Scientist: The surface this antibody Fv covers is a patch of strands and adjoining loops, with charged side chains beside hydrophobic ones, on 2-amino-4-hydroxy-6-hydroxymethyldihydropteridine pyrophosphokinase from Bacteroidota.

The target sequence is: MDTHRCLLCMGSNSDGDLHLRHAREALTDAFPGIHFGMLMITDAVGSTYRSPFYNQLAVFSTDLPPEYIHRRCKKIEREEGRSREDKRTGIVKLDIDLLKYDRRILKKEDMKRDYILEGIKGM

The starting binder is: VH: EVQLVQSGAEVKKPGSSVKVSCKASGYTFTKLWMHWVRQAPGQGLEWIGEIDPKDGETKYNQKFKDRATLTVDKSTSTAYMELSSLRSEDTAVYYCARSESWISLRPFDVWGQGTLVTVSS VL: DIQMTQSPSSVSASVGDRVTITCKASQSVEILLAWYQQKPGKSPKLLIYKADTLESGVPSRFSDSGSGTDFTLTISSLQPEDFATYFCQQDYDYPLTFGGGTKVEIK

Structure prediction before any mutation:
Amino acid sequence: MDTHRCLLCMGSNSDGDLHLRHAREALTDAFPGIHFGMLMITDAVGSTYRSPFYNQLAVFSTDLPPEYIHRRCKKIEREEGRSREDKRTGIVKLDIDLLKYDRRILKKEDMKRDYILEGIKGM
Amino acid sequence: EVQLVQSGAEVKKPGSSVKVSCKASGYTFTKLWMHWVRQAPGQGLEWIGEIDPKDGETKYNQKFKDRATLTVDKSTSTAYMELSSLRSEDTAVYYCARSESWISLRPFDVWGQGTLVTVSS
Amino acid sequence: DIQMTQSPSSVSASVGDRVTITCKASQSVEILLAWYQQKPGKSPKLLIYKADTLESGVPSRFSDSGSGTDFTLTISSLQPEDFATYFCQQDYDYPLTFGGGTKVEIK
Repeated sequence: MDTHRCLLCMGSNSDGDLHLRHAREALTDAFPGIHFGMLMITDAVGSTYRSPFYNQLAVFSTDLPPEYIHRRCKKIEREEGRSREDKRTGIVKLDIDLLKYDRRILKKEDMKRDYILEGIKGM
Repeated sequence: EVQLVQSGAEVKKPGSSVKVSCKASGYTFTKLWMHWVRQAPGQGLEWIGEIDPKDGETKYNQKFKDRATLTVDKSTSTAYMELSSLRSEDTAVYYCARSESWISLRPFDVWGQGTLVTVSS
Repeated sequence: DIQMTQSPSSVSASVGDRVTITCKASQSVEILLAWYQQKPGKSPKLLIYKADTLESGVPSRFSDSGSGTDFTLTISSLQPEDFATYFCQQDYDYPLTFGGGTKVEIK
């Protein structure tokens, strides 16, 4: 079975330390061997978001295709309490995005952001 | 000065194996990835595989999966490529080349000098 | 596998000429395209990556344009040291693959 290397980013602008801690636990259960990068804080510039984002990159390997990884990430977001109501008010308890699957770029605009590029250096 | 220095040319018979070495210097061996690429005489380049020296994790071109083995020796900062069941069409110059990890968008920035492997009876 | 097709296979040119080399991928590689220069008896040398980013120390006469499937390497004014074979390489999906090469020869 071929395994695939994955890069994901998780973020939160509401109790970010707590929500990212819970996310790390859930992701470790879902993807054994996952390795987390440095915790990063970015400004909530030019948006409806009220608070700075806590962000963290992670890498892992899996034999699962991208759509299954996406579904698992969505499940973790919902278990952490992410809701449509929070999203409308600019609250993001947890957001988990798959950025790369092997060398393929799945989130092209995110991969251009300075904090992502800096975070990658620490991986 | 960053360098990748490869072992010397080899002449092999069909059915045998070859192991080419690539000694790295001038940088932290475990922080960057190593690739192997070959070039048949007068031909283009063909990627064989990659290895992360930190933990030995590999990925291979499917064409070589059953015959190629990439390894590293961290204590000597040396990468190895072994190719088994050699055929005449495996005659090529074999290069090691380093890159940043699979996450990076910058590919092979430093190459070894190449090792000619000739397979003939 | 993603097939990379270069054209032309060779070009004869004089010092000072503008030379263009094309590289076509069998499917989108987005911006994950690199170019290498190889002189006879030497290993390849990285010129451009991310489709438009010049490697440190590479002269500004080298440039690339394109994204997706169609890419073009341009040498704006050919110099004596530029006579070589040029290869494109996609860095988008495994296995990593190269174009067949374009030999730039003195006229």

How do they meet?

Colleague: Every structure here, and every gain, loss or tie, is a computational estimate rather than a measurement. Binder residues carry H: or L: for the heavy or light chain, target residues have no prefix, and numbering is sequential along each chain.

H:E50 and H:E57 form salt bridges with R5, while H:E50 and L:D91 pair with R103. H:W102 lies across R5, C6, L7, K100 and D102, and the light chain follows the target loop from D102 to I105.

Scientist: With that design as the current lead, what does L:L32F do?

Colleague: It is computed to be strongly unfavorable. The leucine, in CDR-L1, rests against I105, whereas the variant has no reliable placement on the target. The ring may be too bulky for that space.

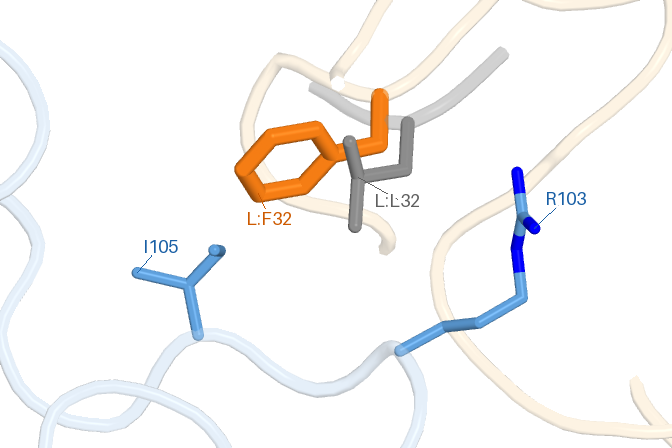
L:L32F is shown with R103 and I105, with the old side chain gray, the new one orange and target residues blue. The close-ups each come from a single predicted structure, whose polar contacts are dashed; the text follows the consensus of the predictions, so the two can differ.

Scientist: What about H:K54Y with H:W102H?

Colleague: That variant comes out far behind in the prediction. H:K54 only grazes M123, but H:W102 in CDR-H3 covers a broad patch. Shrinking it to a more polar histidine is a plausible cause, though the mutations come together and the resulting pose is uncertain.

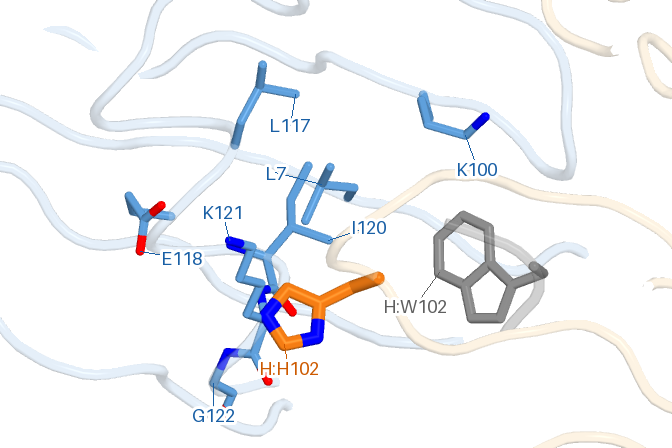
H:W102H is laid onto the earlier design's pose, with target residues including L7, K100 and I120.

Scientist: And H:E57F, H:R106K, L:D91S and L:Y92N together?

Colleague: The combination is computed to be favorable and becomes the current lead. In CDR-H2, H:F57 trades the salt bridge with R5 for packing against T3 and R5. H:D52 and H:D55 now pair with R5, H:E50 no longer does, and the positive charge of H:K59 is no longer close to it.

In CDR-L3, L:N92 keeps the backbone hydrogen bond and packing with R104 and adds a hydrogen bond to the I105 backbone. L:S91 gives up the salt bridge with R103, and H:106 has no steady contact either way. The new packing and hydrogen bond may both help, but this variant cannot apportion the credit.

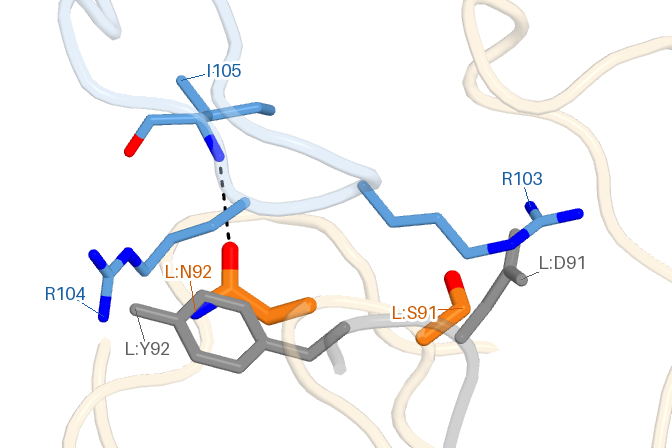
L:Y92N and L:D91S are shown with R103, R104 and I105.

Scientist: How does H:W33I fare on that background?

Colleague: It comes out ahead in the prediction and is carried forward. In the preceding lead, this CDR-H1 tryptophan only brushes R5 and R103; isoleucine brushes just R103, and H:W102 loses its packing with K100 and R103. These contacts do not explain the gain.

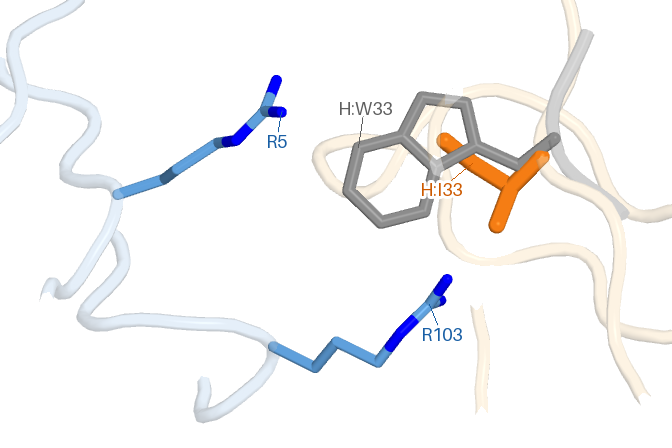
H:W33I is shown with R5 and R103.

Scientist: What happens with H:S101N and L:L32A?

Colleague: The pair is computed to be about neutral, so the current lead stays. H:101 shifts its faint contact from R103 to I120. Alanine scarcely reaches I105, where leucine packed, and L:N92 loses its packing against R104. Meanwhile H:W102 gains a backbone hydrogen bond to K100, H:I103 meets M123 and L:I31 meets K112, which may offset the losses.

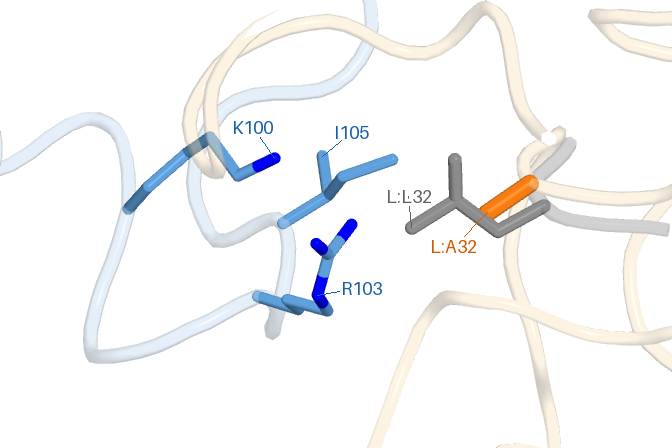
L:L32A is shown with K100, R103 and I105.

Scientist: Suppose the mutations are H:E50V, H:F57I, L:L32D and L:N92D.

Colleague: They come out far behind in the prediction, with no dependable pose. The replaced residues supplied a salt bridge to R103, packing against T3, R5 and I105, and hydrogen bonds to the target loop. Removing a partner of R103 or putting a charge beside hydrophobic I105 could each be costly.

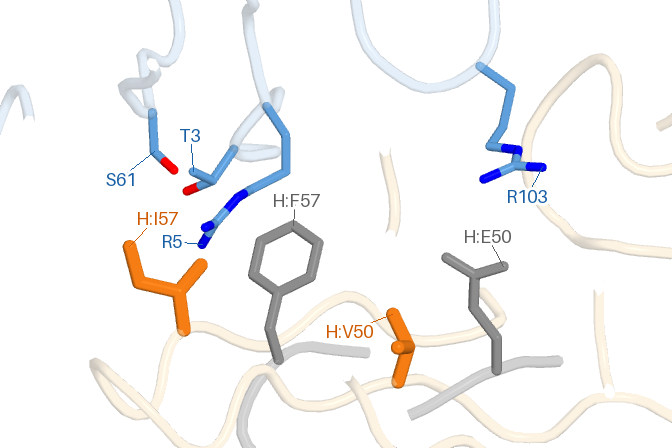
H:F57I and H:E50V are shown with T3, R5, S61 and R103.

Scientist: What does H:F57Q do alone?

Colleague: It is computed to be unfavorable. Glutamine only skims T3 and R5, where phenylalanine packed against both. H:W102 regains contact with K100, but that apparently cannot replace a flat ring lying against those side chains.

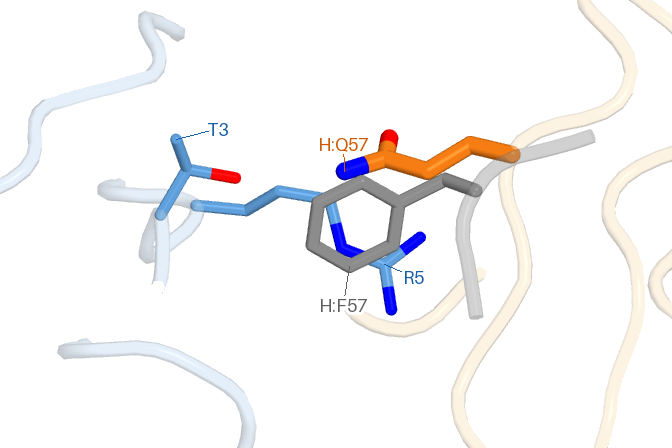
H:F57Q is shown with T3 and R5.

Scientist: How about H:K59R, H:W102E, L:N92Y and L:L96E?

Colleague: This set is computed to be strongly unfavorable, and its placement is uncertain. In the current lead, H:K59 bonds to the T3 backbone and pairs with D102, L:N92 holds the loop, and L:L96 grazes R103. H:W102 covers R5, C6, L7, V59 and D102. Glutamate there would bring a negative charge to hydrophobic residues and an aspartate, a likely mismatch, though it is not isolated here.

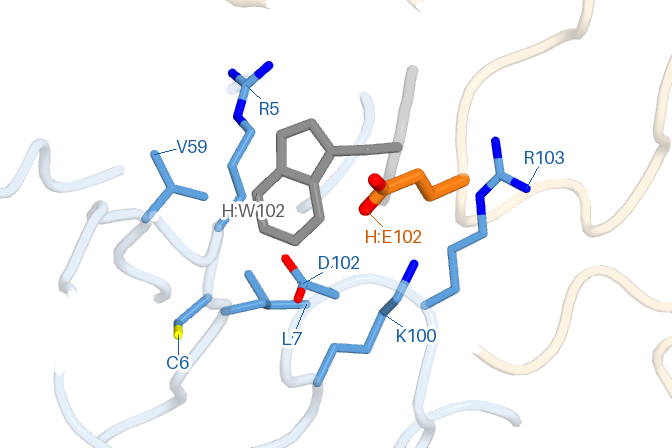
H:W102E is shown with target residues including R5, L7, V59 and D102.

Scientist: And H:F57D with L:E30Q, L:N92W and L:Y94H?

Colleague: In the prediction that variant comes out far behind. L:E30 has only glancing contact with I105 and K108, but H:F57 and L:N92 are well engaged, and L:Y94 lies against D102 and R103 while hydrogen bonding to R103. Without a trustworthy new pose, I cannot say which change matters most.

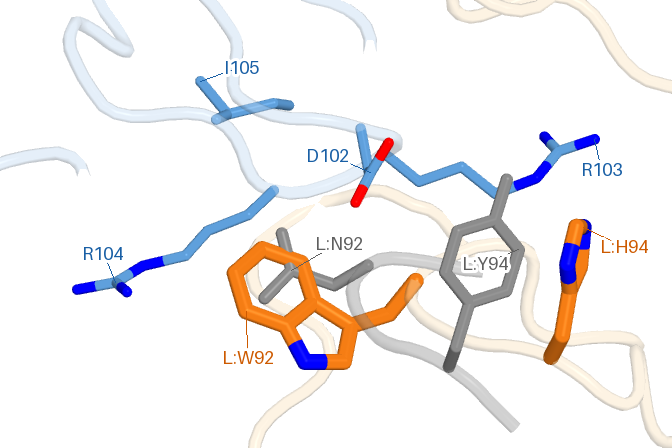
L:N92W and L:Y94H are shown with D102, R103, R104 and I105.

Scientist: What comes of H:L32Y with H:F108Q?

Colleague: The pair is computed to be favorable, and both mutations join the current lead. Neither position, in CDR-H1 and CDR-H3 respectively, touches the target steadily before or after. An effect on the binder's own loops is conceivable, but the contacts offer no explanation.

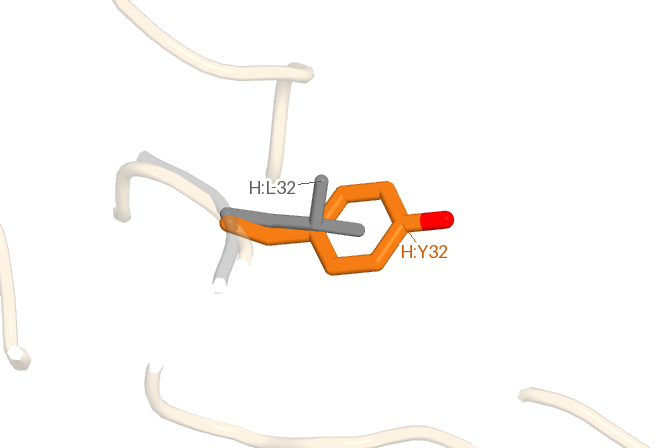
H:L32Y is shown, with no target residue close enough to be drawn.

Scientist: What if H:F57E and L:N92Y restore those starting residues?

Colleague: That variant comes out behind in the prediction. Glutamate packs against R5 and forms a salt bridge with it, but the T3 packing goes. Tyrosine keeps the R104 contacts and loses the hydrogen bond to I105. H:D55 also pairs with R5 and L:D93 packs against R104, so added contacts, even salt bridges, need not mean a better design.

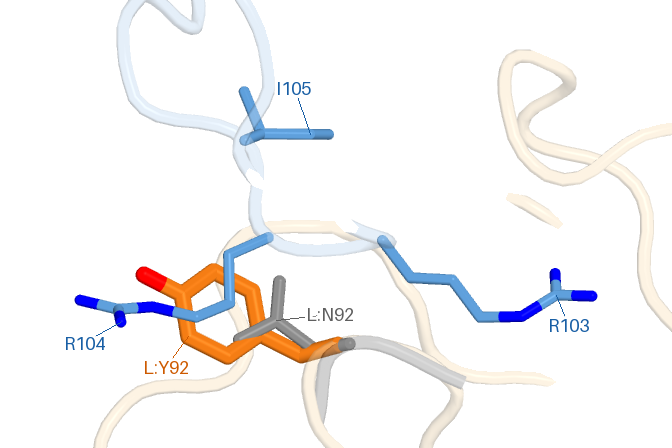
L:N92Y is shown with R103, R104 and I105.

Scientist: Consider H:W102V, H:S104K, L:E30V and L:N92P.

Colleague: Together they are computed to be unfavorable. H:V102 touches R5, D102 and R103 but loses the tryptophan's reach to C6, L7, V59 and K100. Proline, which lacks a backbone NH, rests on I105 without the asparagine's hydrogen bonds.

The other positions go from marginal to engaged: H:K104 bonds to the K121 backbone and meets M123, while L:V30 lies against I105, K108 and K112. Neighboring contacts also shift, with H:F57 leaving R5 and H:K59 losing its bond to T3. The new contacts seem not to repay the lost ones.

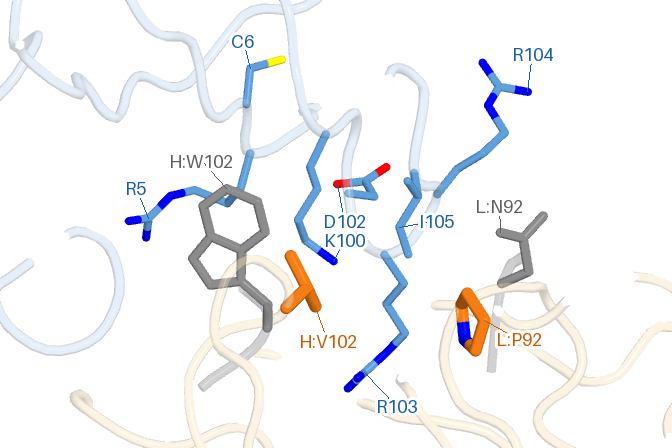
H:W102V and L:N92P are shown with target residues including R5, D102, R103 and I105.

Scientist: How does H:F57R do?

Colleague: It comes out behind in the prediction. Arginine hydrogen bonds to T3 and still packs against R5, but it puts a positive charge beside that target arginine. H:I103 also loses contact with L7. Repulsion may add to the cost of removing the ring.

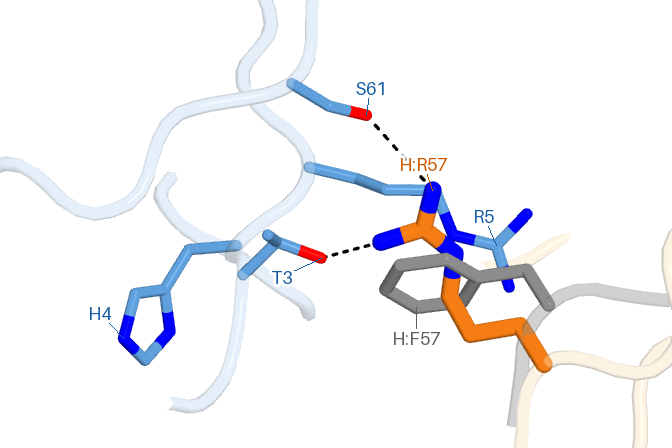
H:F57R is shown with T3, H4, R5 and S61.

Scientist: And the opposite charge, H:F57E, by itself?

Colleague: That is also computed to be unfavorable. Glutamate keeps packing against R5, loses T3, and forms no salt bridge in this variant. Since this mutation is a setback alone, the result of pairing it with L:N92Y cannot be pinned on the tyrosine.

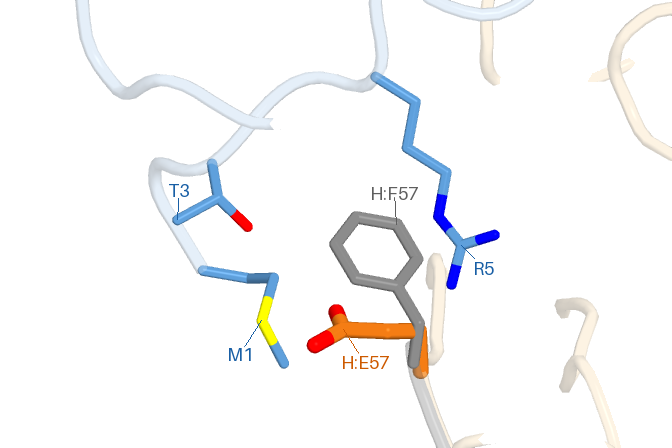
H:F57E is shown with M1, T3 and R5.

Scientist: What about combining H:I33W, H:F57E, L:S91D and L:N92Y?

Colleague: These reversions come out far behind in the prediction. H:W33 packs against R5, and H:E57 and L:D91 recover their salt bridges with R5 and R103. However, the H:D52 bridge to R5 and the L:D93 bridge to R104 disappear, along with the T3 packing and the I105 hydrogen bond, and H:K59 again sits near R5. The drop exceeds that for H:F57E with L:N92Y, suggesting a further cost from H:I33W, L:S91D or both.

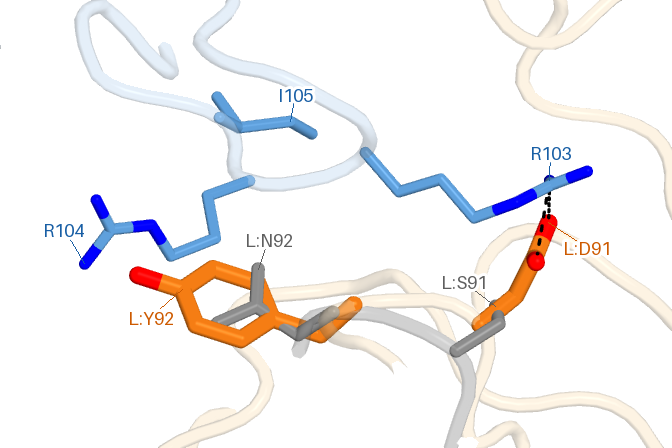
L:N92Y and L:S91D are shown with R103, R104 and I105.

Scientist: What does H:S101Q change?

Colleague: It comes out about level in the prediction and is not kept. A light touch on R103 becomes a light touch on R5. As with asparagine earlier, this CDR-H3 side chain seems to contribute little directly.

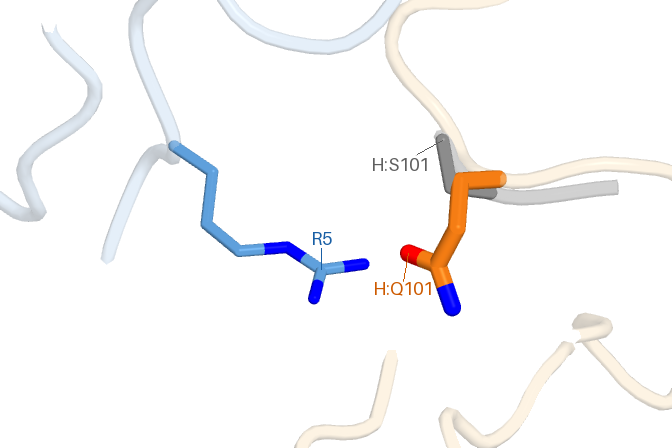
H:S101Q is shown with R5.

Scientist: And H:F57S?

Colleague: Serine is computed to be unfavorable. It hardly reaches R5 and no longer packs against T3. R5 picks up a salt bridge with H:E50 and a hydrogen bond with L:Y94 while losing H:D52. Like the other single mutations here, this suggests that the ring's packing is hard to replace.

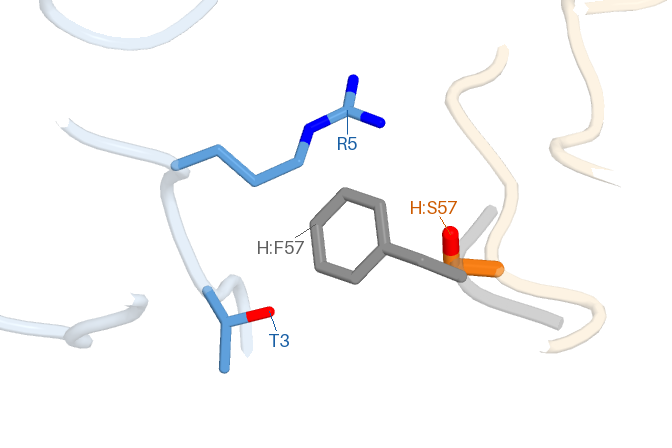
H:F57S is shown with T3 and R5.

Scientist: Which design stands best overall?

Colleague: The one carrying H:L32Y, H:W33I, H:E57F, H:R106K, H:F108Q, L:D91S and L:Y92N. It comes out far ahead of the start in the prediction, with a confidently modelled interface.

Its sequence is: VH: EVQLVQSGAEVKKPGSSVKVSCKASGYTFTKYIMHWVRQAPGQGLEWIGEIDPKDGFTKYNQKFKDRATLTVDKSTSTAYMELSSLRSEDTAVYYCARSESWISLKPQDVWGQGTLVTVSS VL: DIQMTQSPSSVSASVGDRVTITCKASQSVEILLAWYQQKPGKSPKLLIYKADTLESGVPSRFSDSGSGTDFTLTISSLQPEDFATYFCQQSNDYPLTFGGGTKVEIK

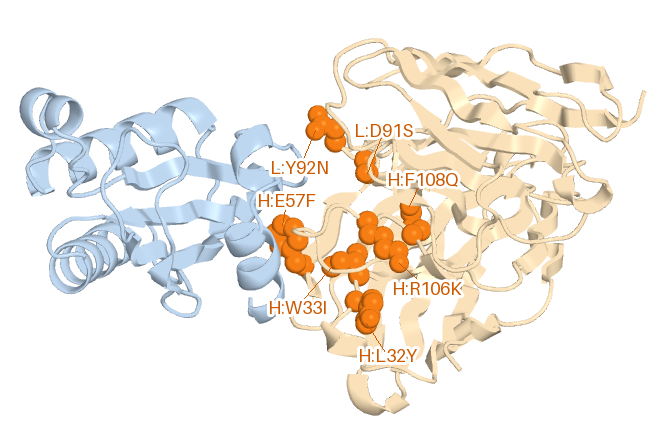
The whole final complex is shown with the target pale blue, the binder pale orange and side chains that differ from the start as orange spheres.

Scientist: So what does this target want from a binder?

Colleague: The predictions favor broad aromatic packing with well-placed polar partners around it. The clearest case is phenylalanine at H:57, against T3 and R5, where glutamine, arginine, glutamate and serine each do worse. Tryptophan at H:102 spans the strands, flanked by hydrophobic H:I103 on L7, I120 and M123, and by H:L105 and L:L32 on I105. Asparagine at L:92 bonds to the backbone of R104 and I105, and tyrosine at L:94 covers D102 and R103. The preferences at H:102, L:92 and L:94 rest on combined mutations, so they are less certain.

The favored design pairs H:E50 with R103, H:D52 with R5, H:K59 with D102 and L:D93 with R104. The predictions argue against adding more acidic residues at the expense of packing, placing a positive charge beside R5, shrinking H:W102, or enlarging L:L32 to phenylalanine. At H:33, on the edge of the contact, they favor isoleucine over the bulkier tryptophan.